Mutating a minibinder against a bacterial flavodoxin-like protein

The target was a bacterial flavodoxin-like fold domain-containing protein.

Target sequence: MIKVLILFAHPALEKSRVKRRLADAVRELPGVTFHDLYEIYPEFDIDGPSEQSLLAAHQLVVFQHPFFWYSTPAILKQWQDLVLQHGWAYGPTGTALRGKMMLSVVTTGGREDAYRRDGFNRFTVRELLAPIEQTAHLCGMDYLRDDLIDLEAARRCHRINQTLDEIMRDPTAEL

Starting binder sequence: MSEDERMKEELREQMLNLAKQVAANKRERLREQGKEPDEPSEEELEKLMKLFVGVLILKAAQEGDEEMVRFIKENFS

All structures and binding outcomes here were computed, not measured.

The first mutant, Arg29Thr + Ala61Val, was predicted to diminish binding greatly relative to the starting design, which remained the baseline. Binder Arg29 had formed a salt bridge with target Asp142, and binder Ala61 had rested against target Leu22. The mutant could not be placed reliably on the target, so a lost charge pair and crowding by the branched valine were only possible explanations.

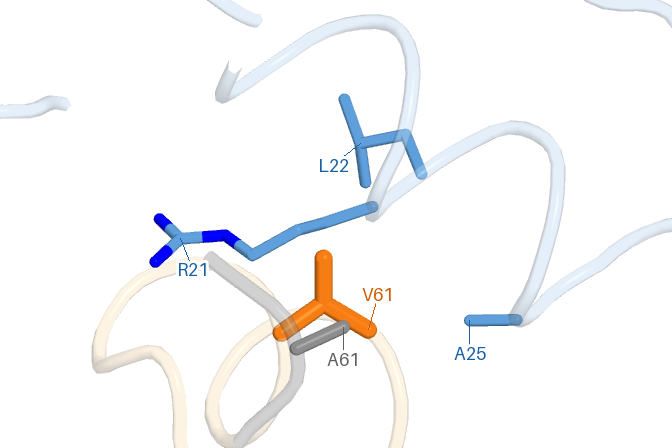
Ala61Val is shown near target Arg21, Leu22 and Ala25, with the old side chain gray, the new one orange and target residues blue. The close-ups each come from a single predicted structure, whose polar contacts are dashed; the text follows the consensus of the predictions, so the two can differ.

Gln21Glu + Gln62Ser was predicted to boost binding and became the baseline. In the binder's first helix, position 21 gave up a marginal contact with target Leu148. In its second helix, Gln62 had hydrogen-bonded to target Gln64 and the Val106 backbone while lying against Val105 and Thr107. Ser62 instead bonded through its own backbone to target Arg21. A smaller residue may have fitted more easily, but neither mutation was tested alone.

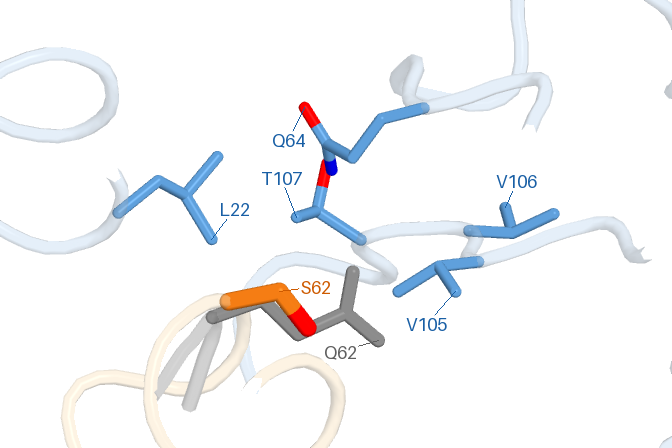
Gln62Ser is shown with target Leu22, Gln64, Val105, Val106 and Thr107.

Lys59Tyr + Met68Phe + Phe71Val gave a large predicted loss and was dropped. Binder Lys59 had made a salt bridge with target Asp146 and hydrogen bonds to the target backbone. Met68 and Phe71, in the binder's third helix, had covered the target helix around His158. No dependable model of the complex emerged, leaving the cause unresolved.

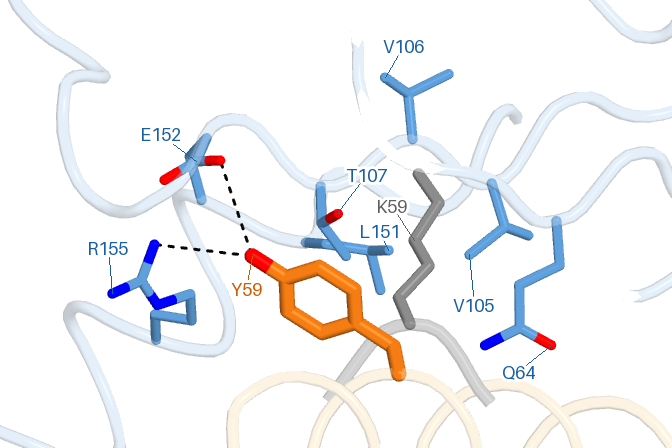
Lys59Tyr is shown among target residues including Val105, Leu151 and Arg155.

Lys47Ala + Asp65Asn was predicted to be harmless, but offered no gain and was not kept. Binder Ala47 settled against target Ile2, which the lysine had only grazed, while loop residue 65 lost its salt bridge to target Arg155. Either both changes mattered little or they offset each other.

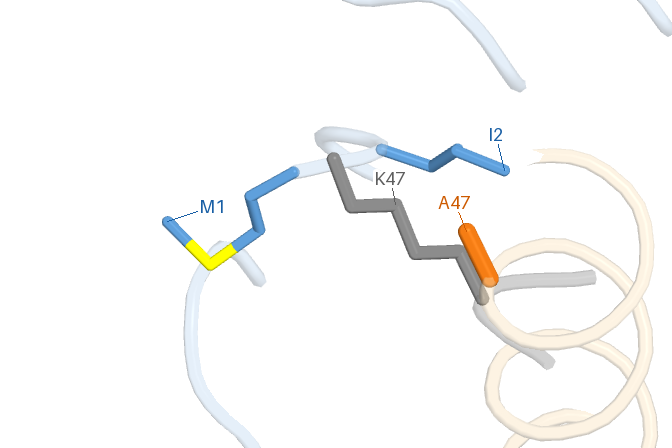
Lys47Ala is shown beside target Met1 and Ile2.

Asn25Phe + Glu28Lys + Ile57Val was expected to hurt badly, and the baseline stood. Binder Phe25 made fuller contact with target Asp142 than the asparagine had, and position 28 had no stable partner before or after. Binder Val57 still met target Ala25 and added Leu29. The bond from binder Ser62 to target Arg21 disappeared, but it had also done so in the harmless previous mutant, so the contacts did not explain the loss.

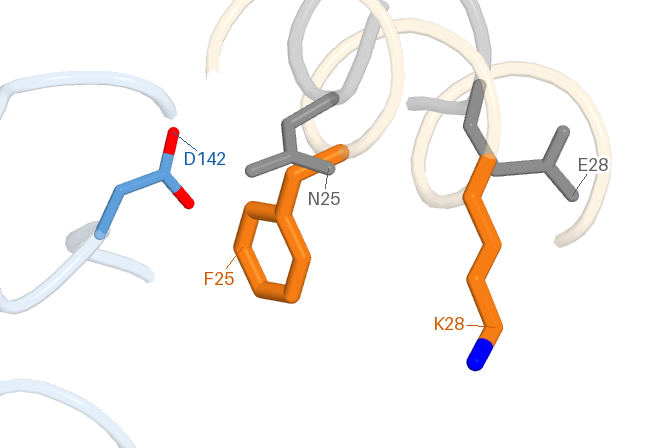
Asn25Phe and Glu28Lys are shown with target Asp142.

Arg29Val + Lys59Phe was predicted to be very harmful and was discarded. Binder Val29 no longer reached target Gly99 or Asp142. Binder Phe59 lay against target Leu103, Val105 and Ile149, but could not replace the lysine's hydrogen bonds or its pairing with target Asp146. The added hydrophobic contact apparently failed to compensate for the lost polar interactions.

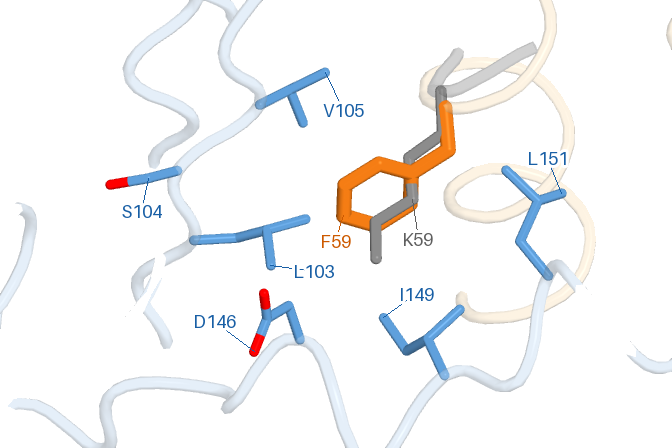
Lys59Phe is shown with target Leu103, Val105, Asp146 and Ile149.

Ile57Val alone left predicted binding about the same and was not adopted. The valine, one carbon smaller, preserved the contact with target Ala25. This suggested that the earlier loss involving Ile57Val arose from Asn25Phe, Glu28Lys or the combination of mutations.

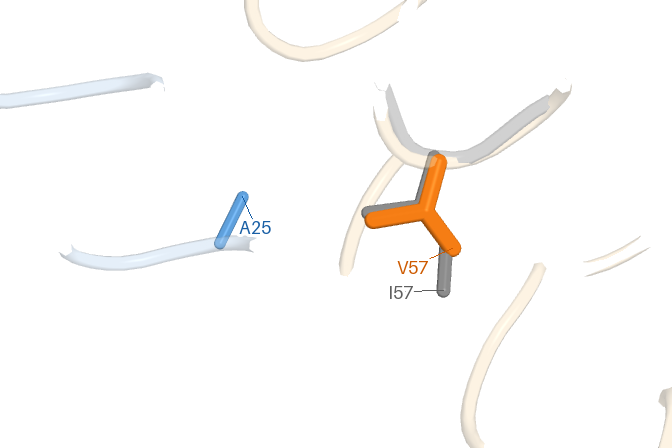
Ile57Val is shown next to target Ala25.

Val55Leu + Phe71Met brought a large predicted loss and was set aside. Binder Leu55 retained target Leu103 and Ile149 and also reached Leu60. Binder Met71 held target His158 but lost Cys157 and Asn161. Elsewhere, binder Leu48 and Lys59 parted from target Met101 and Val105, respectively. The larger leucine may have displaced the second helix, or the aromatic ring may have been missed.

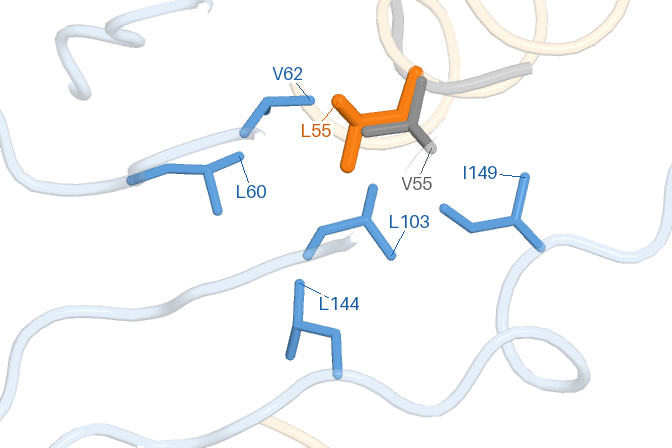
Val55Leu is shown with target Leu60, Val62, Leu103, Leu144 and Ile149.

Lys59Asn was predicted to diminish binding, so the lysine stayed. The asparagine only skimmed target Val105, Ile149 and Leu151, and lost both the salt bridge to target Asp146 and the hydrogen bonds to the backbone of Asp146 and Ile149. Although polar, it was probably too short to reach these partners well.

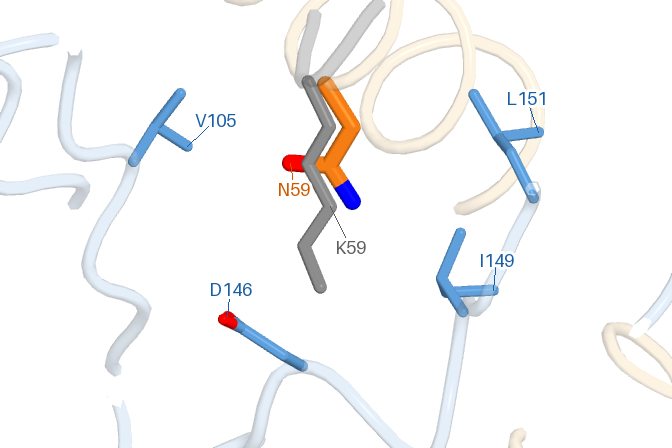
Lys59Asn is shown with target Val105, Asp146, Ile149 and Leu151.

Leu48Ile + Glu63Ala + Lys73Glu was expected to hurt severely and was not retained. Binder position 48 lost target Met101 and most of its contact with Ile2. Binder Ala63 could not continue the salt bridge to target Arg155, and binder Glu73 lacked the lysine's hydrogen bond to the backbone of target Ala25, consistent with replacing a donor by an acceptor. Any of these could have contributed.

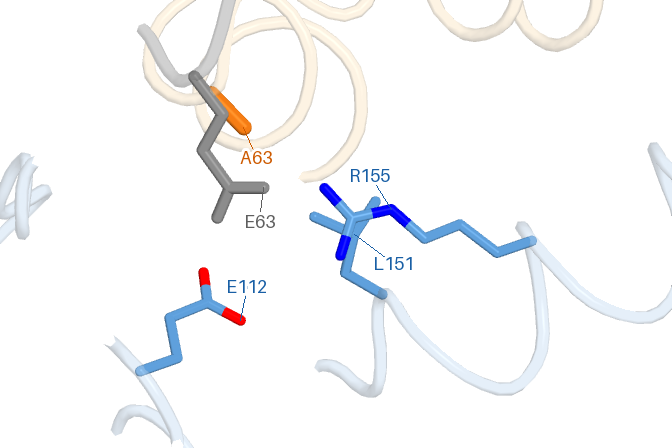
Glu63Ala is shown with target Glu112, Leu151 and Arg155.

Lys47Tyr + Glu67Thr + Met68Glu was predicted to diminish binding sharply, leaving the baseline unchanged. Binder Tyr47 gained a hydrogen bond to the backbone of target Pro30, and binder Glu68 bonded to target His158 and the Arg155 backbone. However, binder position 67 lost its bond to target Gln162, and binder Lys59 lost its salt bridge. New hydrogen bonds may not have repaid the cost of stripping water from a charged group where methionine had been.

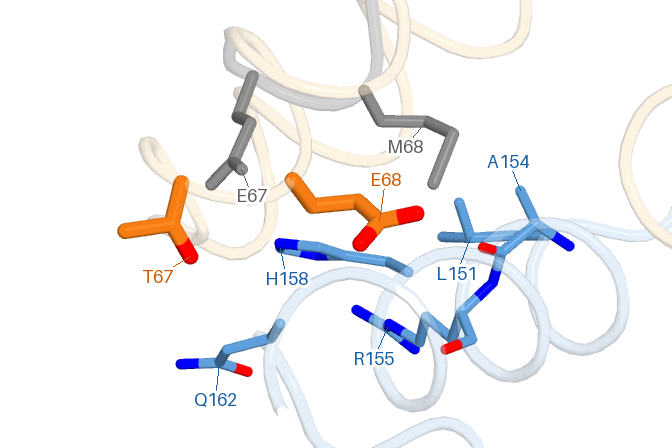
Met68Glu and Glu67Thr are shown with target Ala154, Arg155, His158 and Gln162.

Gly54Pro produced a predicted gain and became the baseline. The glycine, in the binder's second helix, had scarcely reached target Leu29, whereas the proline nestled against both Leu29 and Val32. Proline often disrupts helices, but here its ring plausibly filled a hydrophobic gap. The binder also shifted on the target: its Glu3 and Arg6 took over from Asp4, Met7 and Lys8 in contacting the target helix around Cys157 and Asn161. This rearrangement may have contributed too.

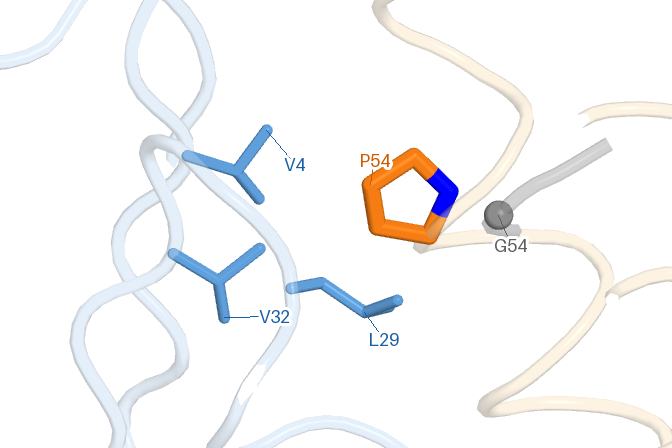
Gly54Pro is shown with target Val4, Leu29 and Val32.

Leu56Phe was predicted to be neutral and was not carried forward. Both side chains leaned on target Ile149, so the larger ring found no additional partner.

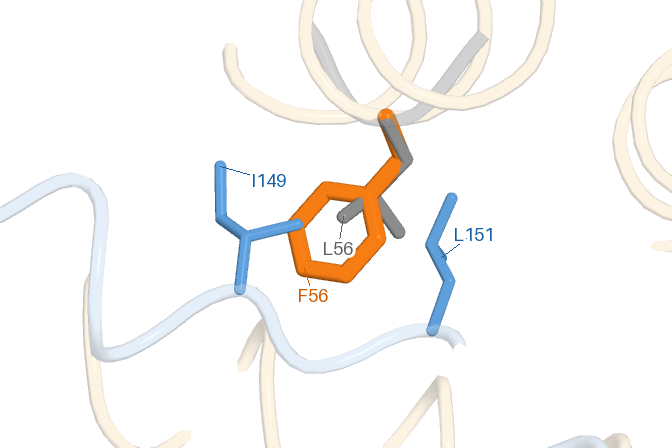
Leu56Phe is shown beside target Ile149 and Leu151.

Lys73Arg was expected neither to help nor to hurt, and the baseline held. The lysine had hydrogen-bonded to the backbone of target Ala25, and the arginine extended this to Asp24 and Arg27. The extra bonds may have been worth little because they competed with water.

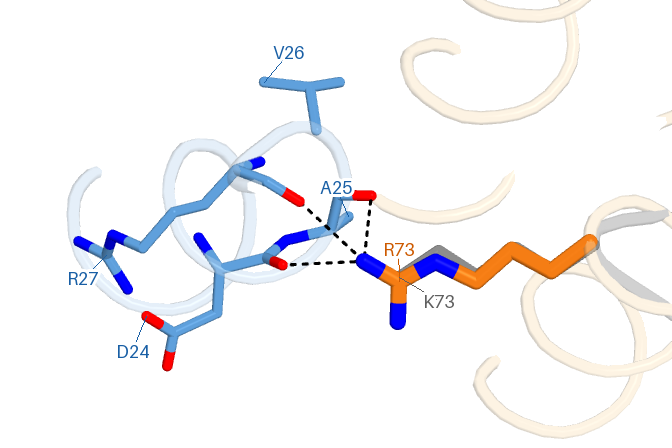
Lys73Arg is shown with target Asp24, Ala25, Val26 and Arg27.

Lys59Gln was predicted to be harmless, though it was not kept. In the shifted baseline, binder Lys59 no longer paired with target Asp146 and simply lay along Ile149 and Leu151, as the glutamine also did. Length may have mattered more than charge by this stage, although the shorter asparagine had been tested on a different baseline.

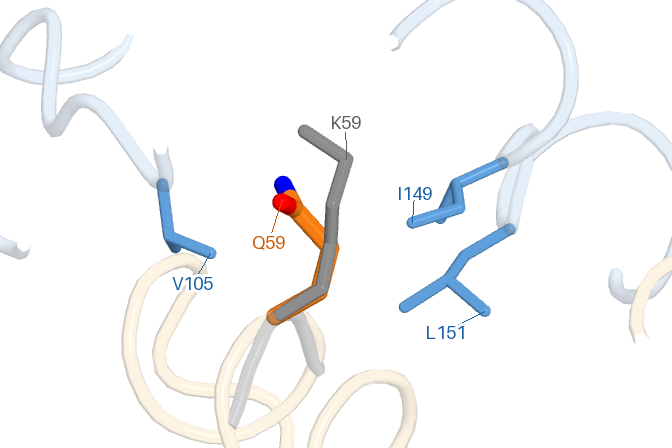
Lys59Gln is shown with target Val105, Ile149 and Leu151.

Arg6Lys + Val22Ala + Asn25Phe, all in the binder's first helix, was predicted to be helpful and became the baseline. Binder Lys6 kept the hydrogen bond to target Asn161 but released Cys157. Binder Ala22 kept target Met101 but gave up Leu144, which binder Glu21 now reached. Binder Phe25 spread across target Asp142, Tyr143 and Leu144, where the asparagine had met only Asp142. The alanine may have made room for the ring. Phe25 had also appeared in a large predicted loss, with other mutations and before the shift, so it could not be credited alone.

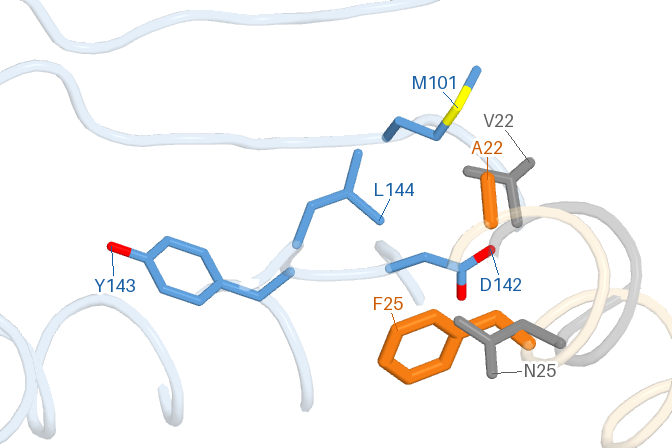
Val22Ala and Asn25Phe are shown with target Met101, Asp142, Tyr143 and Leu144.

This was the best design overall, carrying Arg6Lys + Gln21Glu + Val22Ala + Asn25Phe + Gly54Pro + Gln62Ser. Its interface was modelled with confidence, and it was predicted to bind far better than the start.

Final binder sequence: MSEDEKMKEELREQMLNLAKEAAAFKRERLREQGKEPDEPSEEELEKLMKLFVPVLILKAASEGDEEMVRFIKENFS

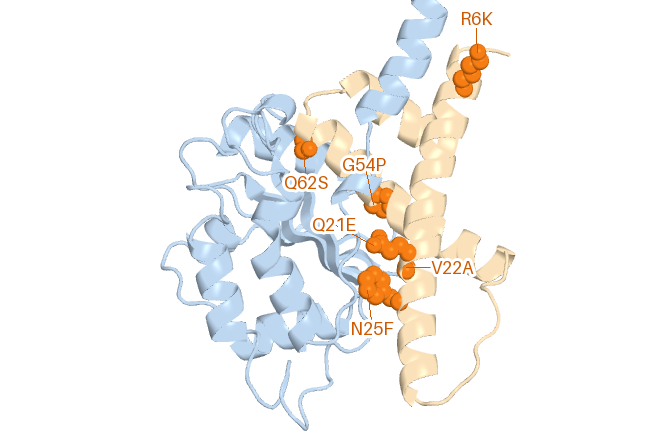
The final complex is shown with the target pale blue, the binder pale orange and side chains that differ from the start as orange spheres.

The predictions favored a largely hydrophobic second helix at the center of the interface. Binder Leu51, Phe52, Val55 and Leu58 covered target strand residues including Val4, Ile6, Leu60, Leu103 and Val105, while binder Pro54 and Ile57 met target Leu29. Valine was tolerated at binder position 57 and phenylalanine at 56. Small residues at 61 and 62 sat against target Leu22, and binder position 59 did best with a long, flexible, polar-tipped side chain such as lysine or glutamine.

Around this center, the predictions favored a small binder residue at 22 together with an aromatic one at 25, and a hydrogen-bond donor such as lysine or arginine at 73. The best design also kept the salt bridges from binder Arg29 to target Asp142 and from binder Glu63 to target Arg155. The clearest thing to avoid was asparagine at binder position 59. Aromatics there, larger residues at 55 or 61, removal of Arg29 or Glu63, and replacement of Met68 or Phe71 all accompanied large predicted losses, but only in combined mutants, so these warnings were less certain.